The surface targeted here asks a binder to do two jobs at once. It offers greasy and aromatic side chains that reward close, water-excluding contact, but scattered among them are acids, lysines and histidines that punish a misplaced charge or a buried polar group left without a partner. The target is a DUF1722 domain-containing protein from Bacillaceae, and the binder is a 64-residue minibinder. Everything below is in silico: the structures are modelled, the rankings come from a model's own score of the interface, and nothing was measured.

Target sequence: MKKETELLWASEKYSVMAKGYNFYKDIQGKMREARSAEDYYEIQRLIADYKQKPYDKKALINTLEHVWGYFKKEAEENDKKHFFSLLNELKELEVVEMDDIPYEMKLFLHYLLQKYPSDFLNQSTFIKK

Starting binder: NDDDDDDNEDLPEVISLAAQLRAALGGKYSEREIRQIVRAIRKLARRQNITSDEALGYVLPYLQ

Structure prediction before any mutation:
Amino acid sequence: MKKETELLWASEKYSVMAKGYNFYKDIQGKMREARSAEDYYEIQRLIADYKQKPYDKKALINTLEHVWGYFKKEAEENDKKHFFSLLNELKELEVVEMDDIPYEMKLFLHYLLQKYPSDFLNQSTFIKK
Amino acid sequence: NDDDDDDNEDLPEVISLAAQLRAALGGKYSEREIRQIVRAIRKLARRQNITSDEALGYVLPYLQ
Repeated sequence: MKKETELLWASEKYSVMAKGYNFYKDIQGKMREARSAEDYYEIQRLIADYKQKPYDKKALINTLEHVWGYFKKEAEENDKKHFFSLLNELKELEVVEMDDIPYEMKLFLHYLLQKYPSDFLNQSTFIKK
Repeated sequence: NDDDDDDNEDLPEVISLAAQLRAALGGKYSEREIRQIVRAIRKLARRQNITSDEALGYVLPYLQ
């Protein structure tokens, strides 16, 4: 149960972070304190519950910046320009919450991942879903 | 020198991309979503200076 929950959390942390940084911190703290199988079952349920929430726009932007960090060192200038152009478009939207990541950003992240592979991001549901 | 035709559904490139997406994705996406994905693919191709078919190749596995 512990190993299964650790693998789940590794794959889900950015999906949860994009819904709210406080939700990410909640799961992170519970993972540090978890001991029993019941603790790990509750963490898995909370991850599922948090994933069902709409994206918080500020949290989504913060999460996208974290993801950009995986590409920053190797990215070409055109990749950087397009990423920040899309990020600025997102910042300019007059919304607090979003139901989904815009396809222009989502598909660009897949393009980046194909061009600059990352084992961690290849297992991340934030990108791969 | 204007990209305002991104929404033009009559362009051969748009029709071809949409047909390829419908065939590969098997009804997983609504027609509205297909249009949004086509726009995103064409924008990716222009901004990264690659063909639309190359852009489709990069992204199609993640849409399935």

Two binder helices do the work. Along helix 2, E33, Q36, I37 and A40 lie against the target's Y103, K43 forms salt bridges with the target's E89 and E104, L44 sits on F108 and Y111, R47 rests on H82, and Q48 hydrogen-bonds to D79 and Y111. From helix 3, Y58 meets Y111 and Q114, V59 and L63 cover L107, and Y62 reaches H110 and K128. Each design below changes the running best, which at first is the starting binder.

## Y29A/Y62I

This design paired Y29A, in a loop, with Y62I, near the end of helix 3. It ranked far worse, and the starting binder stayed the running best. Y29 had only grazed the target's Y103, whereas Y62 had lain against H110 and K128. The model found no placement it trusted for the double mutant, so there are no new contacts to compare. Isoleucine lacks tyrosine's aromatic ring and hydroxyl, which may have mattered, but the two mutations cannot be separated.

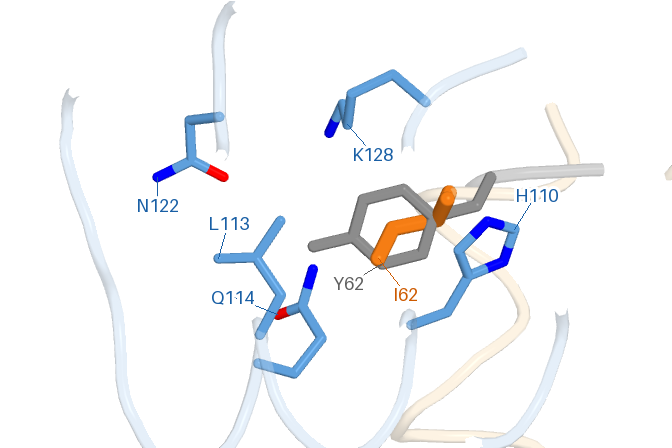
Y62I, with the old side chain in gray, the new one in orange and the target's H110, L113, Q114, N122 and K128 in blue. Here and below, any dashes link polar atoms that lie close in one sampled model; the text follows the consensus of the predictions, so the two can differ.

## I37L

The single mutation I37L, in the middle of helix 2, scored below the running best and was not kept. Leucine held on to the target's Y103 and added L107, and nearby I41 also reached L107. In exchange, K43 lost its contact with H82. Leucine and isoleucine are equally greasy and differ only in shape, so a small shift in packing is a plausible cause, though the contact changes alone don't settle it.

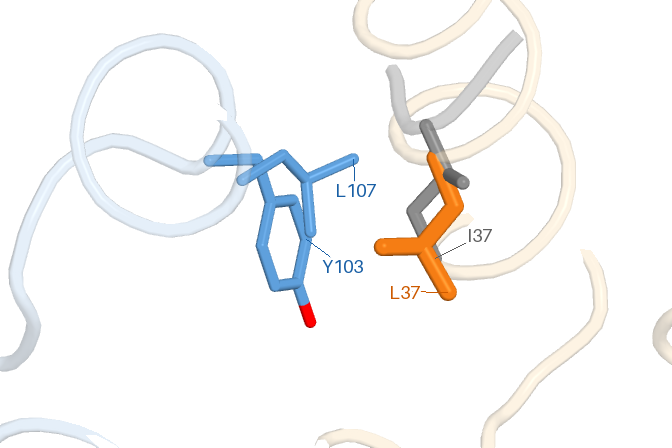
I37L beside the target's Y103 and L107.

## A40S/R47E

Here A40S and R47E both fell on helix 2. Predicted binding was sharply reduced, and the running best did not change. A40 had been tucked against the target's Y103 and E104, and R47 had rested on H82. No reliable pose came back for the variant. R47E swaps a positive charge for a negative one and A40S puts a hydroxyl into a snug spot; either could plausibly hurt, and the pair doesn't say which did.

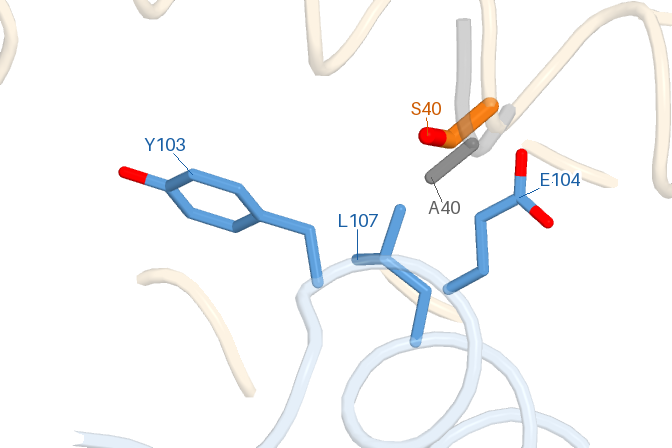
A40S beside the target's Y103, E104 and L107.

## I50M

I50M changed a loop residue just after helix 2, and predicted binding was essentially unchanged, so the mutation was not carried forward. I50 had only brushed the target's Y111; the longer methionine lay properly against it. The backbone of Y58 also gained a hydrogen bond to H110. Extra contact with an aromatic ring sounds helpful, but here it brought no predicted gain.

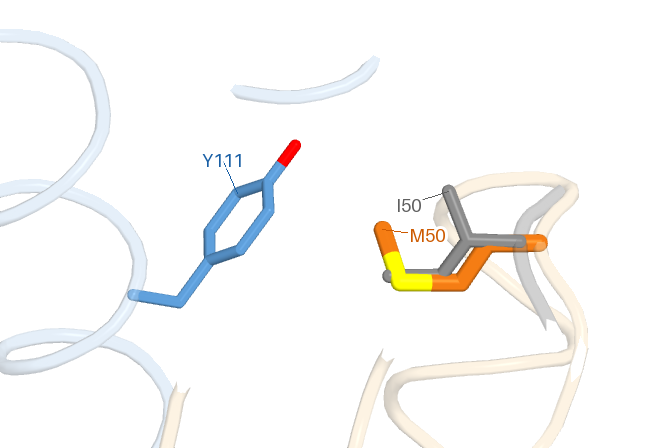
I50M beside the target's Y111.

## R47Q/Y58F

With R47Q on helix 2 and Y58F on helix 3, the modelled interaction got weaker, and the running best stood. Q47 still touched the target's H82, and its backbone now hydrogen-bonded to N78. F58 stayed on Y111, with a backbone hydrogen bond to Q114 in place of side-chain packing there. Meanwhile Q48 lost its contact with F108. Phenylalanine keeps the ring but drops tyrosine's hydroxyl, a possible cost, although R47Q may share the blame.

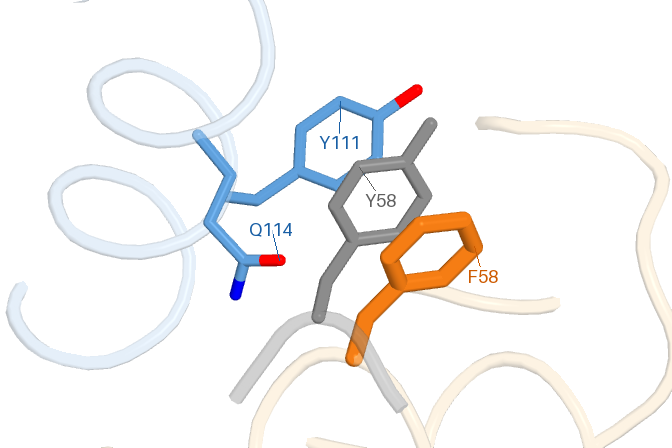
Y58F beside the target's Y111 and Q114.

## L44I

L44I, on helix 2, was predicted to weaken binding and was set aside. The new isoleucine kept the target's F108 and Y111 and even added L107. The losses came next door: Q48 gave up its hydrogen bonds to D79 and Y111, and A40 came away from Y103. Since the greasiness barely changed, the likelier problem is isoleucine's different shape disturbing its neighbors.

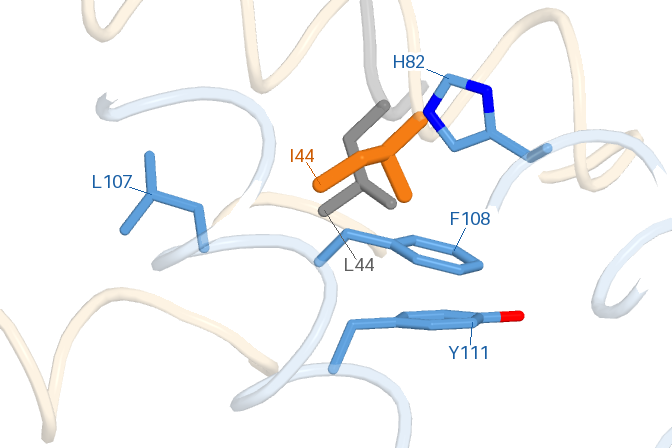
L44I beside the target's H82, L107, F108 and Y111.

## I37L/L63V

This design joined I37L on helix 2 to L63V at the end of helix 3. It ranked far worse and left the running best in place. Before, I37 had covered the target's Y103 and L63 had covered L107; afterwards, the model could not commit to a pose. I37L alone had cost less when tried on this same binder, so L63V probably added to the damage, perhaps because valine is smaller and fills less space against L107.

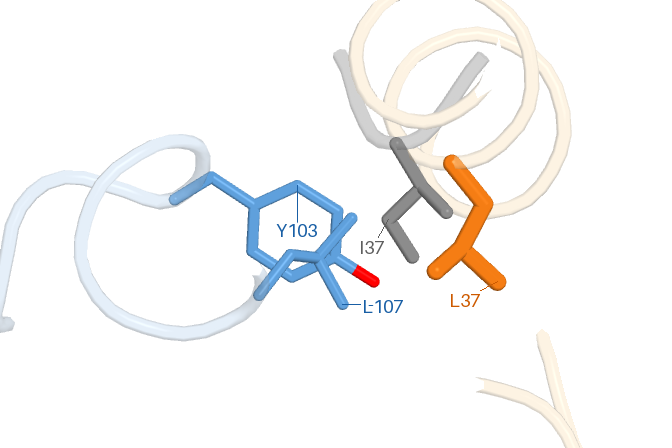
I37L, as tried together with L63V, beside the target's Y103 and L107.

## E33K/R47N

E33K and R47N sit at opposite ends of helix 2's contact surface. Together they scored far below the running best, which was kept. E33 had hydrogen-bonded to the target's Y103 as well as packing on it, and R47 had rested on H82. The variant's placement was too uncertain to read. E33K reverses a charge and R47N shortens a long side chain, so both are suspects and neither is proven.

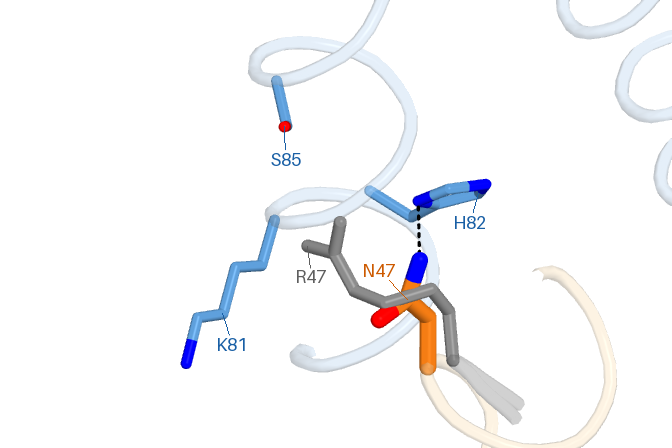
R47N beside the target's K81, H82 and S85.

## S16A

S16A altered helix 1, away from the interface. Predicted binding was improved, and S16A became part of the new running best. Neither serine nor alanine made a steady contact with the target, so the interface offers no explanation. Alanine generally favors helices more than serine does, and a steadier binder is one possible reason.

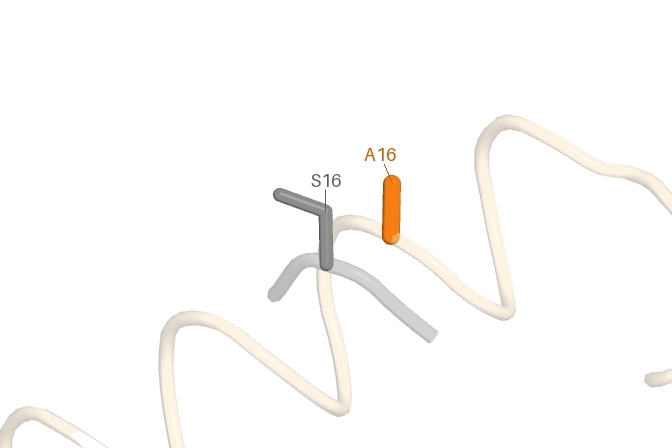
S16A, with no target residue close enough to be drawn.

## L44D

L44D went onto helix 2 of the S16A binder, and the modelled interaction became far weaker; the mutation was dropped. L44 had been nestled against the target's F108 and Y111. No dependable pose emerged with aspartate there. A negative charge is costly to bury against greasy, aromatic surroundings, which fits the size of the predicted loss.

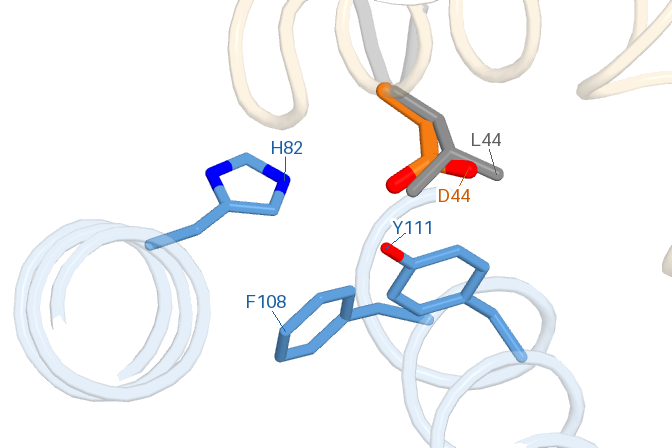
L44D laid onto the earlier design's pose, beside the target's H82, F108 and Y111.

## R39K/Y62Q

R39K, on helix 2, was combined with Y62Q, on helix 3. The result ranked worse than the running best and was not kept. K39, like R39, made only a marginal contact with the target's E104. Y62 had covered L107, H110 and K128; Q62 kept the last two and gained a hydrogen bond to K128, but let go of L107. Swapping an aromatic ring for a polar chain probably gave up useful greasy contact, though R39K came along too.

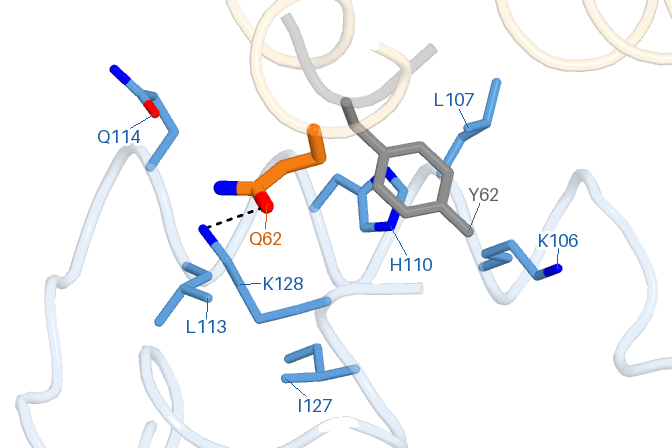
Y62Q beside the target's K106, L107, H110, L113, Q114, I127 and K128.

## Q36K

Q36K, on helix 2, left predicted binding about where it was, so the running best was retained. Lysine took over glutamine's place against the target's Y103. Elsewhere Y62 picked up K129, while E33 no longer packed on Y103. Both side chains are long and flexible enough to lie along a ring, which may be why the added charge made little difference.

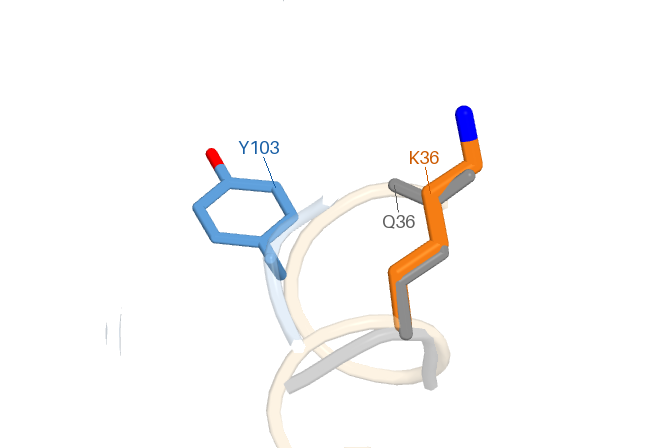
Q36K beside the target's Y103.

## E33W

E33W replaced the acid at the start of helix 2's contact surface with the largest side chain available. It was predicted to weaken binding severely and was rejected. E33 had both hydrogen-bonded to and packed on the target's Y103. With tryptophan the model had no confidence in any arrangement. Tryptophan is bulky and cannot replace the acid's charge, so either property could be at fault.

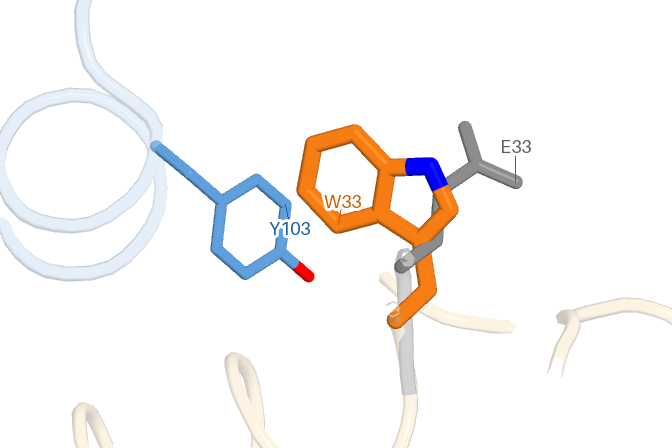
E33W beside the target's Y103.

## I50M/V59S

I50M returned, now with V59S on helix 3. This design scored above the running best, and both mutations were carried forward. M50 again lay on the target's Y111, and S59 stayed against L107 just as V59 had. Around them, Q48 gained a hydrogen bond to N78, the backbone of Y58 one to Q114, and Y62 a contact with K106. I50M had been neutral by itself on the starting binder, which hints that V59S matters, perhaps because the smaller serine lets its neighbors settle. S16A was already present this time, however, so the credit stays uncertain.

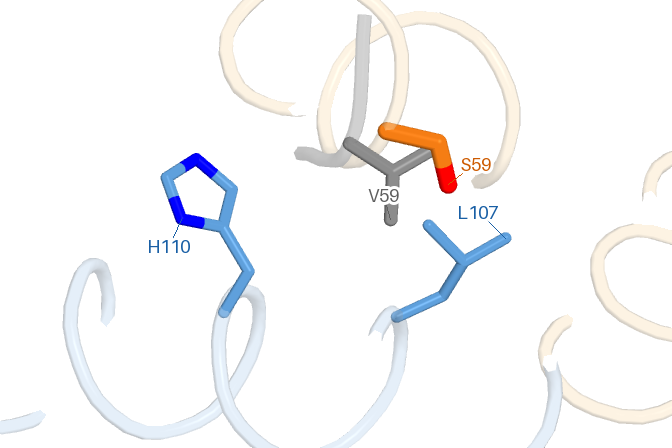
V59S beside the target's L107 and H110.

## Q36A/S59N

Q36A, on helix 2, and S59N, on helix 3, were tried on that new binder. The pair ranked far worse and was discarded, even though the model gave a readable pose. A36 still touched the target's Y103, and N59 kept L107 while adding packing and a hydrogen bond to H110. Q48 gained hydrogen bonds to H82 and Y111 but lost the one to D79 and its packing on F108, and K43 left H82. This mixed tally doesn't account for so large a predicted drop.

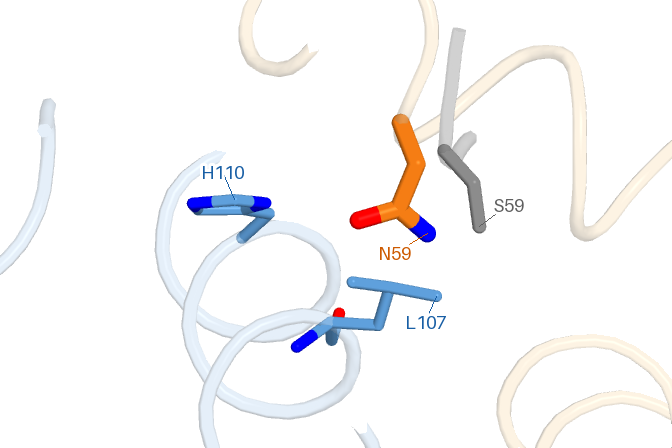
S59N beside the target's L107 and H110.

## I37L/R47M

I37L came back alongside R47M, both on helix 2. Predicted binding was improved, and both mutations joined the running best. L37 stayed on the target's Y103. M47 kept the packing on H82 and the backbone hydrogen bond to N78 that R47 already had. Q48 exchanged its hydrogen bond to N78 and its packing on F108 for hydrogen bonds to H82 and Y111, while K43 moved off H82. Methionine is long and flexible but uncharged, so it may hold this contact without arginine's cost of shedding water. The pair doesn't show how much each mutation gave.

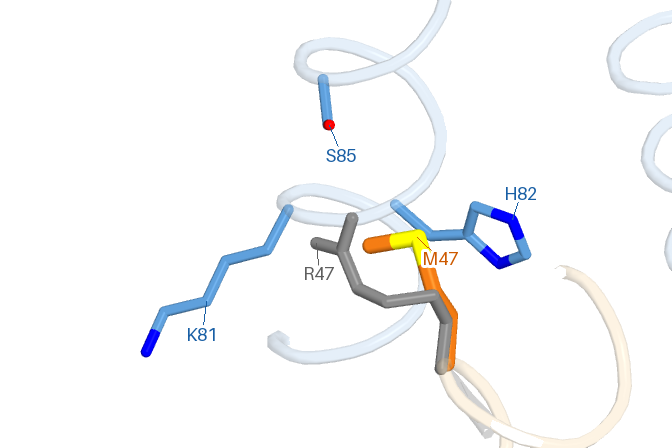
R47M beside the target's K81, H82 and S85.

## The final binder

The last design was the best overall, predicted to rank far better than the start. It carries S16A, I37L, R47M, I50M and V59S.

Final binder: NDDDDDDNEDLPEVIALAAQLRAALGGKYSEREIRQLVRAIRKLARMQNMTSDEALGYSLPYLQ

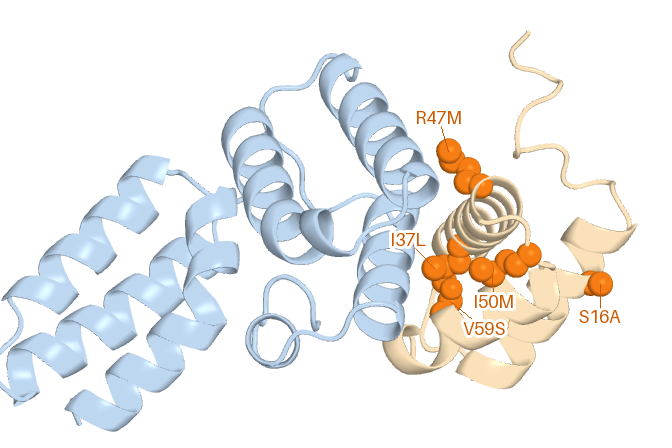
The whole final complex, with the target in pale blue, the binder in pale orange and the side chains that differ from the start as orange spheres.

## What this target wants from a binder

The predictions favor a greasy core with polar groups at chosen points. Position 44 carries much of it: leucine fits against the target's F108 and Y111, isoleucine was worse and aspartate far worse. Position 62 seems to want tyrosine's broad ring near L107 and H110, since both replacements lost, though each had a companion mutation.

Facing the target's Y103, keep glutamate at 33; tryptophan alone failed badly, and lysine did so in a pair. Position 36 tolerates glutamine or lysine, while alanine was tried only in a losing pair. K43, never mutated, held its salt bridge to E89 in the final model, and Q48 kept supplying hydrogen bonds around D79, H82 and Y111.

Some positions depend on their surroundings. Leucine at 37 lost alone but was part of the last improvement. At 47, methionine is favored beside H82, while glutamate, glutamine and asparagine all appeared in losing pairs. At 59, small serine is favored over asparagine, again from paired evidence. Avoid burying new charge in the greasy center, avoid trimming the side chains that cover L107 and Y103 without testing each change alone, and remember S16A: a predicted gain can come from a residue that never touches the target.